The surface covered by the binder ran across several strands of an RNHCP domain-containing protein from Chloroflexota and out onto the neighboring loops. It was rich in acidic side chains, with a few arginines and a histidine among them, and included a less polar stretch of valine, proline and tyrosine. The binder was a 71-residue miniprotein that laid two helices against this surface.

The target sequence, possibly one domain of the full protein: MDFLRRLFGGAPAGGSADGAIHLYVRCSRCGSPVHVRVDPRNDLVPEYGDDDIAAEYVLHKEIMDSKCFRIMRAELRYDRARRETSRSLEGGEFITREEFDQLRSA

The starting binder: SEAAIQYAIFQGNRAMYQMHLAGAQANRRELRRLQAAGAPRAEIREVEALIKENNRLIREYTQLIDEYEDG

Folding the sequences together gives this model.
């Protein structure tokens, strides 16, 4: 369980190994898989509540399907510890890296 | 025609969304630079206010875009 994940470094994460966020998506129109690499230092924008303290960080990313050229809109939210707290995608669906690899090889 | 006018409005709203998205990310980069340079708190607060405005407008234009695409 968590012990084995720590031993092997195989924790599920949004790109903690190289410091990047990796998004894997599939277009809802044509099913084409897309992989996007996001730099959280530049692309995570602080979201402020009623005070001047950032309560969370938000990623807004447009992802173009290279086959049909539809633009999907992703919104991901992170807490102050940089843990993902929510995600949504307009125009497609999030998939796993394994699903992405399978769709790319088909 | 009414359909052509509605499509032009949608295209404008998408352009505004894209502009504020790019602006928020540019302002995020500037905020990092000022913090790393130890800039005065007032200067940092000015950039934070720009980010707040970008975030507000991103939310508003996202809603308008979604309403057109869904309806």
């Amino acid at each position: 369980m968590d012990f084995l994940r720590r031993l092997f470094g195989g924790a599920p994460a949004g790109g903690s190994a190289d410091g990047a966020i990796h998004l894997y998506v599939r277009c809802s129109r044509c099913g084409s898989p897309v992989h996007v690499r996001v730099d959280p230092r530049n692309d995570l924008v602080p979201e402020y509540g009623d005070d001047d303290i950032a309560a969370e960080y938000v990623l807004h990313k447009e992802i173009m399907d290279s086959k049909c050229f539809r633009i999907m809109r992703a919104e991901l939210r992170y807490d102050r510890a940089r843990r993902e707290t929510s995600r949504s995608l307009e125009g497609g669906e999030f998939i796993t890296r394994e699903e992405f690899d399978q769709l790319r090889s088909a | 025609s009414e359909a052509a006018i509605q499509y032009a409005i949608f295209q404008g709203n998408r352009a505004m969304y894209q502009m504020h998205l790019a602006g928020a990310q540019a302002n995020r980069r500037e905020l990092r630079r000022l913090q790393a340079a130890g800039a005065p708190r007032a200067e940092i607060r000015e950039v934070e206010a720009l980010i707040k405005e970008n975030n507000r407008l991103i939310r508003e234009y996202t809603q308008l875009i979604d309403e057109y695409e869904d309806g």

Every structure and effect on binding described here came from computation, not from an experiment. In each round, a script made substitutions in the reference, meaning the best design up to that point.

Round 1 tried Gln25Arg in the binder's first helix, where the glutamine rested against the target's Asp43. Predicted binding was far weaker. Arginine beside aspartate looked reasonable on paper, but the model could not place this variant with confidence, leaving no contacts to explain the loss.

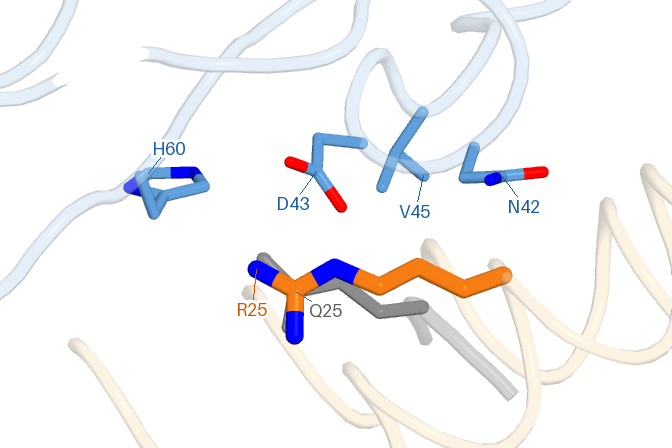
Gln25Arg, with the old side chain in gray, the new one in orange, and target residues Asn42, Asp43, Val45 and His60 in blue. The close-ups each come from a single predicted structure, whose polar contacts are dashed; the text counts only contacts that most of the models share.

In round 2, Tyr17Ser replaced a first-helix ring that lay against the target's Glu62 and Arg73. The variant was much less likely to bind, by the model, and had no reliable bound arrangement. Serine was probably too small to cover the surface that the ring had occupied.

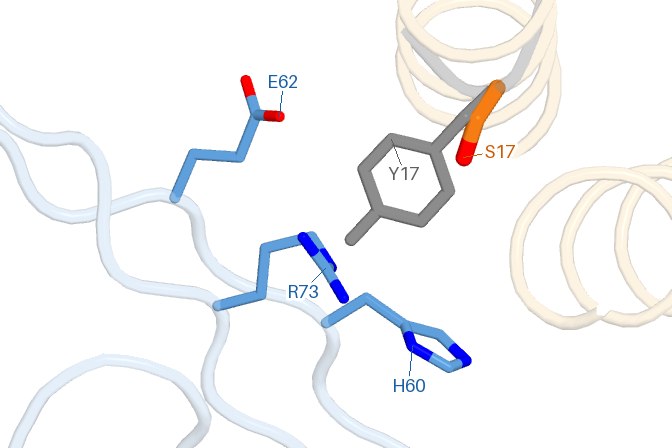
Tyr17Ser, laid onto the reference pose beside target His60, Glu62 and Arg73.

Round 3 moved to the second helix with Glu48Asp, shortening a side chain that touched the target's Tyr48. This was predicted to be very harmful, and the binder's placement became uncertain. Aspartate kept the negative charge near an acidic target loop while presumably offering the tyrosine less to lean on.

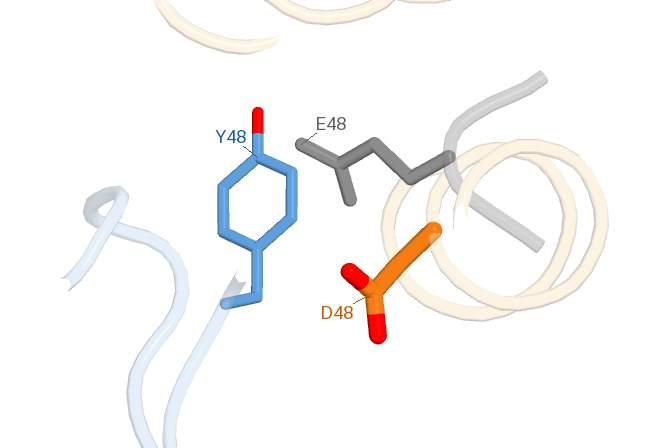
Glu48Asp in the binder, next to Tyr48 of the target.

Ile51Phe, in round 4, changed a second-helix residue that sat against the target's Pro46. The design was predicted to bind far worse. No trustworthy complex emerged, though one plausible reading was that the rigid ring needed more room than the isoleucine had left.

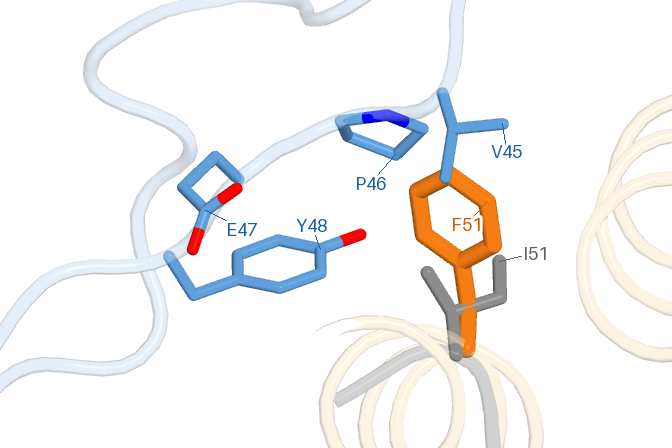
Ile51Phe, overlaid on the reference pose with target Val45, Pro46, Glu47 and Tyr48.

Round 5 combined Gln18Tyr and Glu69Ser. The glutamine, on the first helix, hydrogen-bonded to target Glu62, while the glutamate, on the second, formed a salt bridge with target Arg73. Together the substitutions were predicted to destabilize the complex severely, and the model found no convincing fit. Losing either polar interaction could have mattered, but their effects could not be separated.

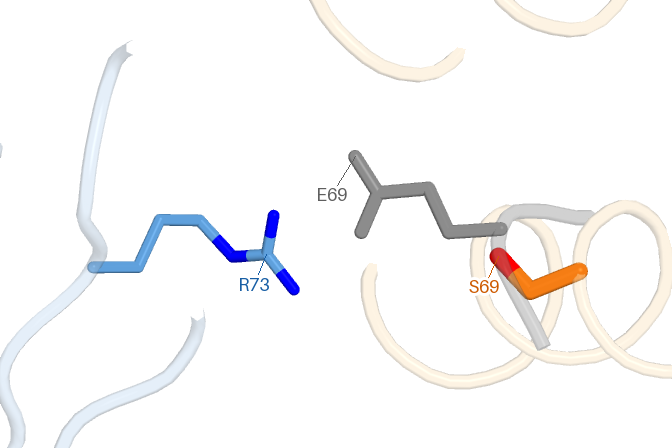
Glu69Ser, superimposed on the reference pose near target Arg73.

Round 6, still working from the starting design, tried Glu48Ile at the binder glutamate that touched target Tyr48. Predicted binding was far stronger, and this variant became the reference. The isoleucine contacted both Tyr48 and Asp52 of the target. Interactions also appeared along the first helix: binder Arg14 formed a salt bridge with target Glu62, Gln25 hydrogen-bonded to the backbone of target Asp43, and Arg28 met target Tyr57. Taken with the aspartate result, this suggested that the site preferred a nonpolar side chain, able to cover the tyrosine without bringing negative charge to an acidic loop.

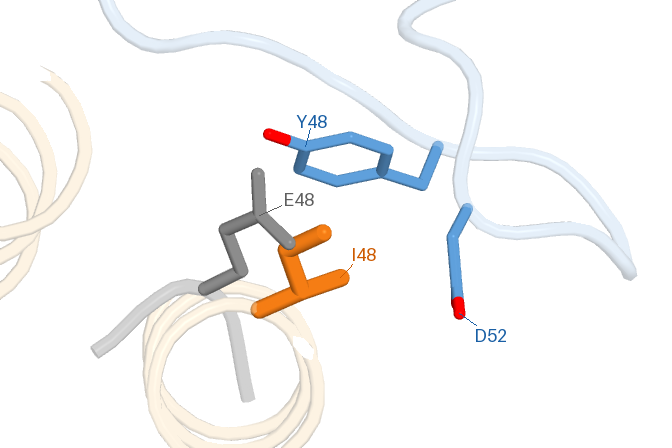
Glu48Ile, with the target's Tyr48 and Asp52.

Round 7 paired Phe10Tyr in the first helix with Ala49Arg in the second. Neither original residue made lasting contact with the target. The pair was predicted to be harmless but offered no clear gain, so it was not kept. The new side chains did not engage the target either, which probably explained the indifference.

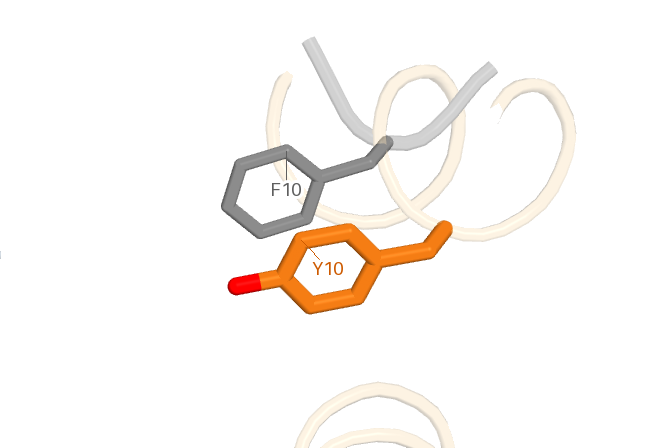
Phe10Tyr, with no target residue near enough to be drawn.

In round 8, Arg14Tyr replaced the first-helix arginine that paired with target Glu62 and touched target Ile71. Predicted binding was about the same, and the reference stood. The tyrosine hydrogen-bonded to Glu62 and lay against both it and target Arg73. Elsewhere, binder Asn55 gained contact with target Glu47, while binder Tyr17, Gln25 and Arg28 lost interactions. The gains and losses may have roughly canceled.

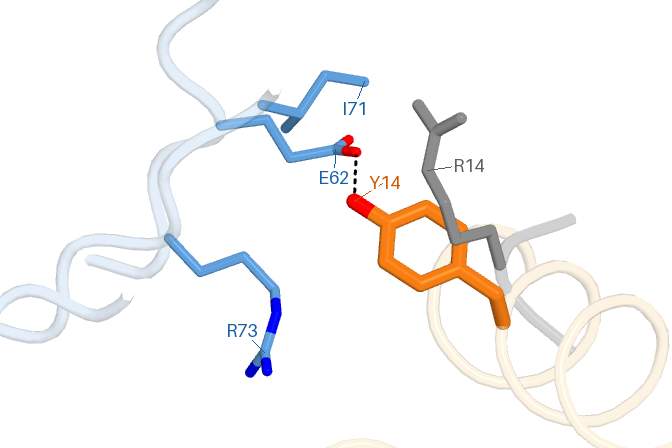
Arg14Tyr among target residues Glu62, Ile71 and Arg73.

Round 9 made Asn55Gly, at a second-helix asparagine that hydrogen-bonded to the backbone of target Pro46. The variant was predicted to bind worse. Glycine made no persistent contact, and a new one between binder Arg29 and target Asn42 did not compensate. The missing hydrogen bond was a likely cause, perhaps along with glycine's tendency to loosen helices.

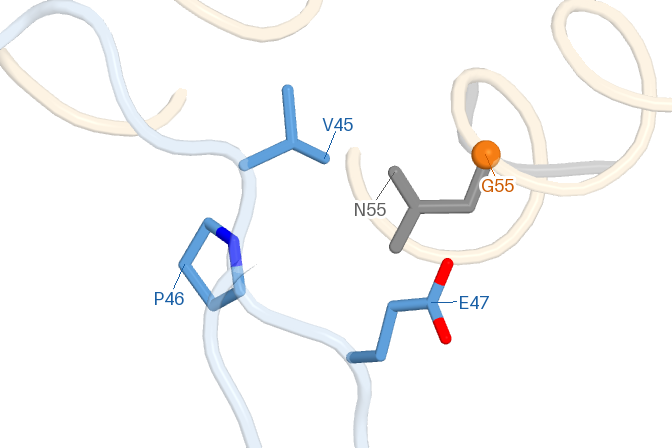
Asn55Gly, opposite target Val45, Pro46 and Glu47.

Lys52Phe followed in round 10. This second-helix lysine lay along target Tyr48, hydrogen-bonded to the backbone of target Asp51 and formed a salt bridge with target Asp52. By the model, the variant was far less likely to bind, and its position on the target was unresolved. Lysine seemed well matched to this loop, with a hydrocarbon stem for the tyrosine and a positive tip for the oxygens. Phenylalanine could imitate only the stem.

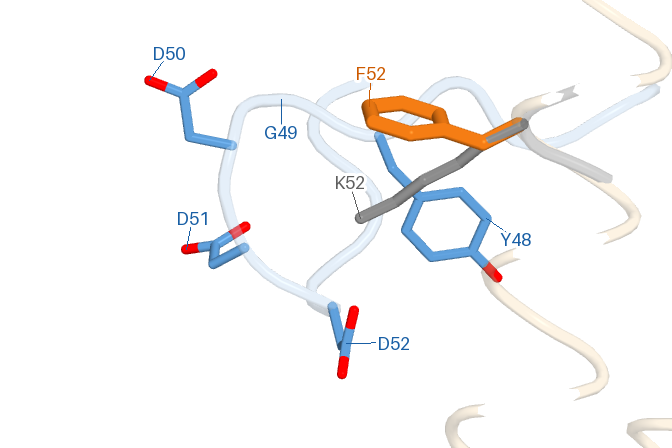
Lys52Phe, placed on the reference pose beside the target loop from Tyr48 to Asp52.

Round 11 tested Asn55Phe, again replacing the binder's hydrogen-bond partner for the backbone of target Pro46. Predicted binding was much weaker. The ring touched target Val45, Pro46, Glu47 and Val58, but the hydrogen bond was gone. Binder Ile51 also lost its contact with Pro46, and binder Gln25 and Arg28 lost theirs with target Asp43 and Tyr57, respectively. The bulky ring apparently made its own contacts at the expense of the surrounding fit.

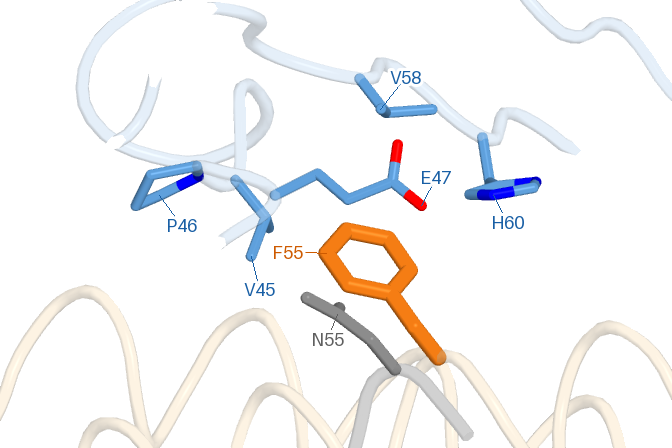
Asn55Phe, with target Val45, Pro46, Glu47, Val58 and His60.

Round 12 brought Arg28Met together with Asn55Val. The first-helix arginine hydrogen-bonded to the backbone of target Leu44 and touched target Leu44, Pro46 and Tyr57, while the asparagine bonded to the Pro46 backbone. The combination was predicted to be harmful. Methionine retained only the Pro46 contact, valine touched target Glu47, and binder Gln25 lost its bond to target Asp43. Neither new side chain could donate a hydrogen bond, a plausible cost, although the blame could not be assigned to either alone.

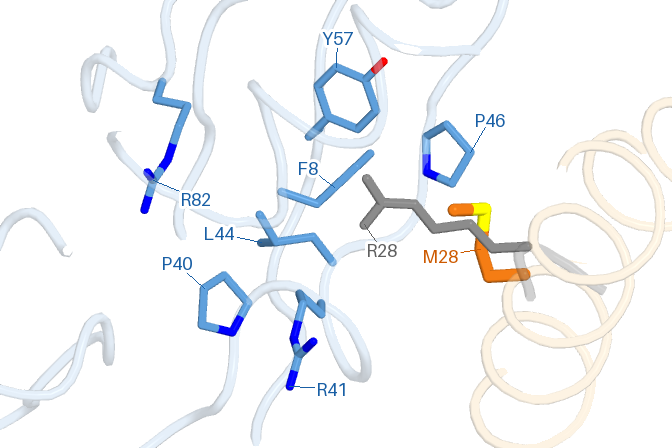
Arg28Met, with surrounding target residues including Leu44, Pro46, Tyr57 and Arg82.

In round 13, Phe10Tyr was combined with Asp66Arg. The phenylalanine had no regular partner on the target, and the second-helix aspartate formed a salt bridge with target Arg73. The pair was predicted to stabilize the complex, and both substitutions joined Glu48Ile in the reference. Binder Arg66 lay against target Glu90 and formed a salt bridge with it, whereas Tyr10 only grazed target Ile71. The new charge pairing was a tempting explanation, but neither substitution was tested by itself.

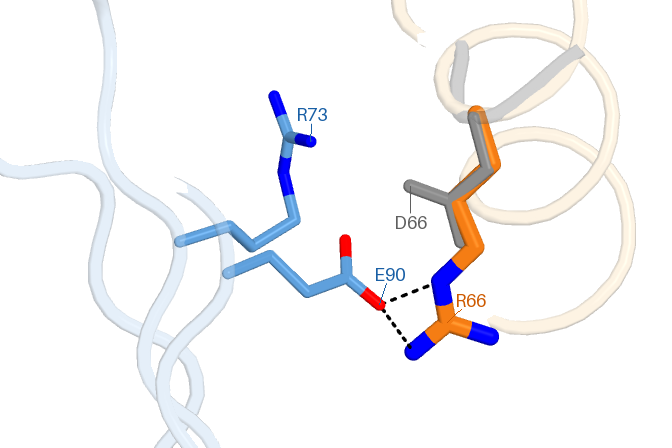
Asp66Arg, shown with target Arg73 and Glu90.

Round 14 coupled Arg28Gln with Pro40Ser. The binder's Pro40 sat in its connecting loop, with no sustained target contact. Its Arg28 now hydrogen-bonded to the backbones of the target's own Pro40 and Leu44 and rested on target Pro46 and Tyr57. This design was predicted to bind worse. Glutamine preserved the Leu44 bond and Pro46 contact but lost the others, and serine stayed clear of the interface. Reduced coverage at position 28 may have been responsible, though a change in the binder's loop could not be excluded.

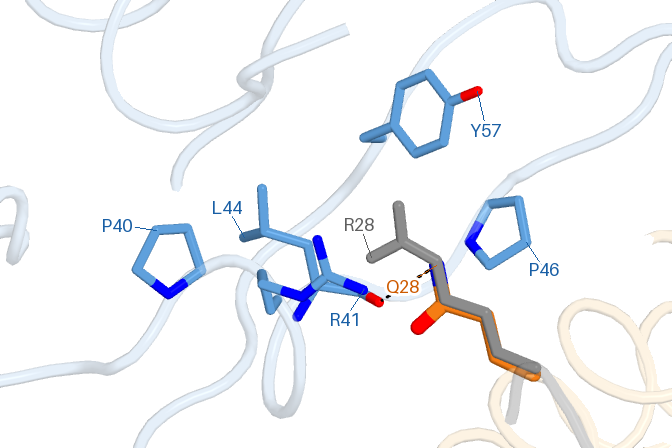
Arg28Gln near target Pro40, Arg41, Leu44, Pro46 and Tyr57.

Round 15 changed the same arginine, with its backbone bonds and its contacts to target Pro46 and Tyr57, through the single substitution Arg28Phe. Predicted binding hardly moved, and arginine stayed. The ring gave up the hydrogen bonds but touched target Leu4, Pro46 and Tyr57, with some contacts shifting elsewhere. Unlike methionine and glutamine, it still reached Tyr57, suggesting that broad packing could stand in for polar bonds here.

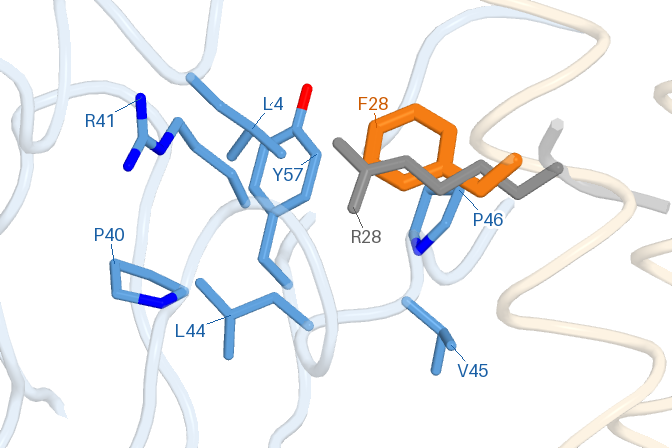
Arg28Phe, with nearby target residues including Leu4, Pro46 and Tyr57.

Ile65Leu, in round 16, altered the branching of a second-helix side chain that leaned on target Arg73. It was predicted to be neutral and was not carried forward. Leucine held the same contact, and binder Tyr17 also touched Arg73. Either aliphatic shape seemed adequate at position 65.

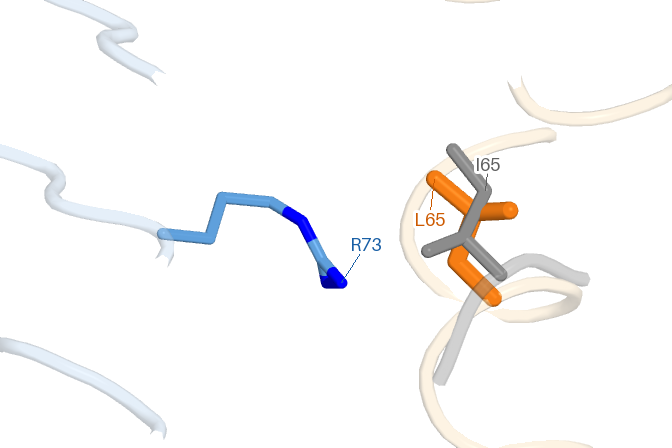
Ile65Leu alongside the target's Arg73.

Round 17 introduced Tyr17Trp, where the reference's tyrosine lay against target Glu62. The substitution was predicted to be helpful, and the variant became the reference. Tryptophan kept the Glu62 contact and extended to target His60, although binder Asp70 came near the similarly charged target Glu90. Together with the serine result, this suggested that the position rewarded a broad aromatic face laid across the target strand.

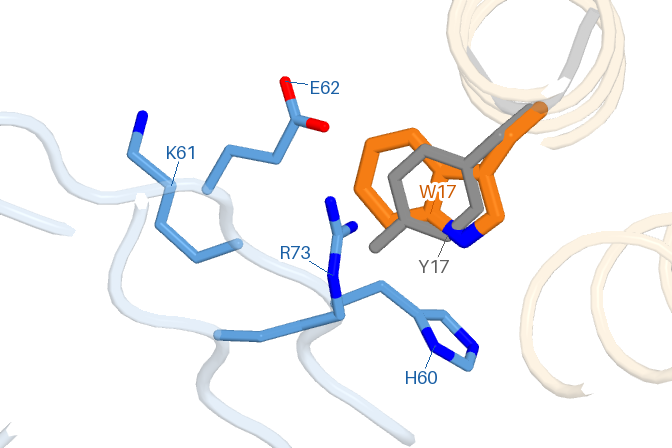
Tyr17Trp, with target His60, Lys61, Glu62 and Arg73.

Round 18 applied Gln25Arg to this reference, in which the glutamine hydrogen-bonded to the backbone of target Asp43. Predicted binding was essentially unchanged, so glutamine remained. Arginine made the same backbone bond and also rested against Asp43. The contrast with round 1 showed how much an outcome could depend on the rest of the design: perhaps the interface was now anchored well enough elsewhere to accommodate the longer side chain.

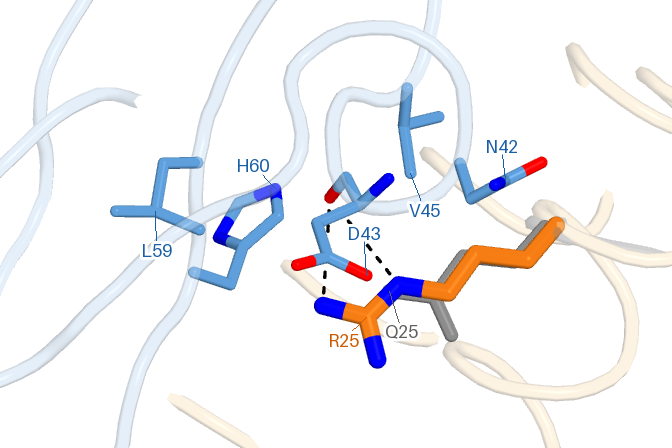
Gln25Arg amid target Asn42, Asp43, Val45, Leu59 and His60.

Round 19 tried Ala15Phe at a first-helix position with no consistent target contact. The variant was about as likely to bind, by the model, and was not adopted. Even the larger ring found no stable partner, probably because it pointed outside the interface.

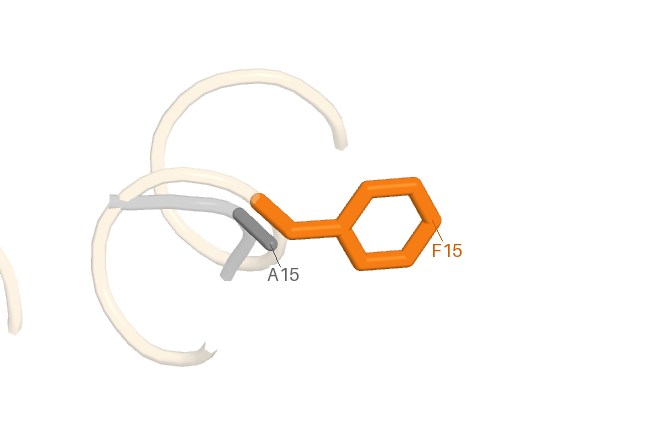
Ala15Phe, with no part of the target close enough to show.

The best design overall was the one from round 17, carrying Phe10Tyr, Tyr17Trp, Glu48Ile and Asp66Arg. It was predicted to bind far better than the start, and its interface was modelled with confidence.

Its sequence: SEAAIQYAIYQGNRAMWQMHLAGAQANRRELRRLQAAGAPRAEIREVIALIKENNRLIREYTQLIREYEDG

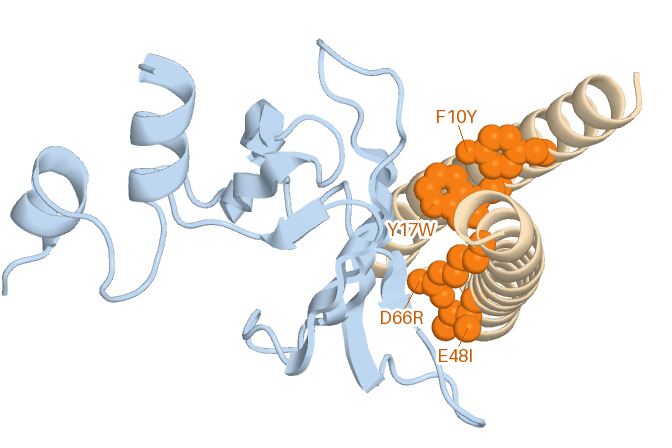
The whole final complex, with the target in pale blue, the binder in pale orange and the side chains that differ from the start as orange spheres.

Around the target's Pro46, Tyr48 and acidic loop, the predictions favored a closely fitted second helix: nonpolar isoleucines at binder positions 48 and 51, a lysine at 52 to reach target Asp52, and a compact hydrogen-bond donor at 55 for the Pro46 backbone. On the first helix, they favored a large aromatic at 17 over target His60 and Glu62, and a side chain at 28, arginine or phenylalanine, that spanned target Pro46 and Tyr57. The preferred design also matched binder Gln18 to target Glu62, Glu69 to target Arg73, and Arg66 to target Glu75 and Glu90, though those positions were tested only in paired substitutions.

Binder positions 14, 15 and 65 tolerated the alternatives tried, while arginine at 25 depended on its background. The choices to avoid, by the model, were an acidic residue at 48, phenylalanine at 51, 52 or 55, and very small side chains that gave up the contacts at 17 or 55.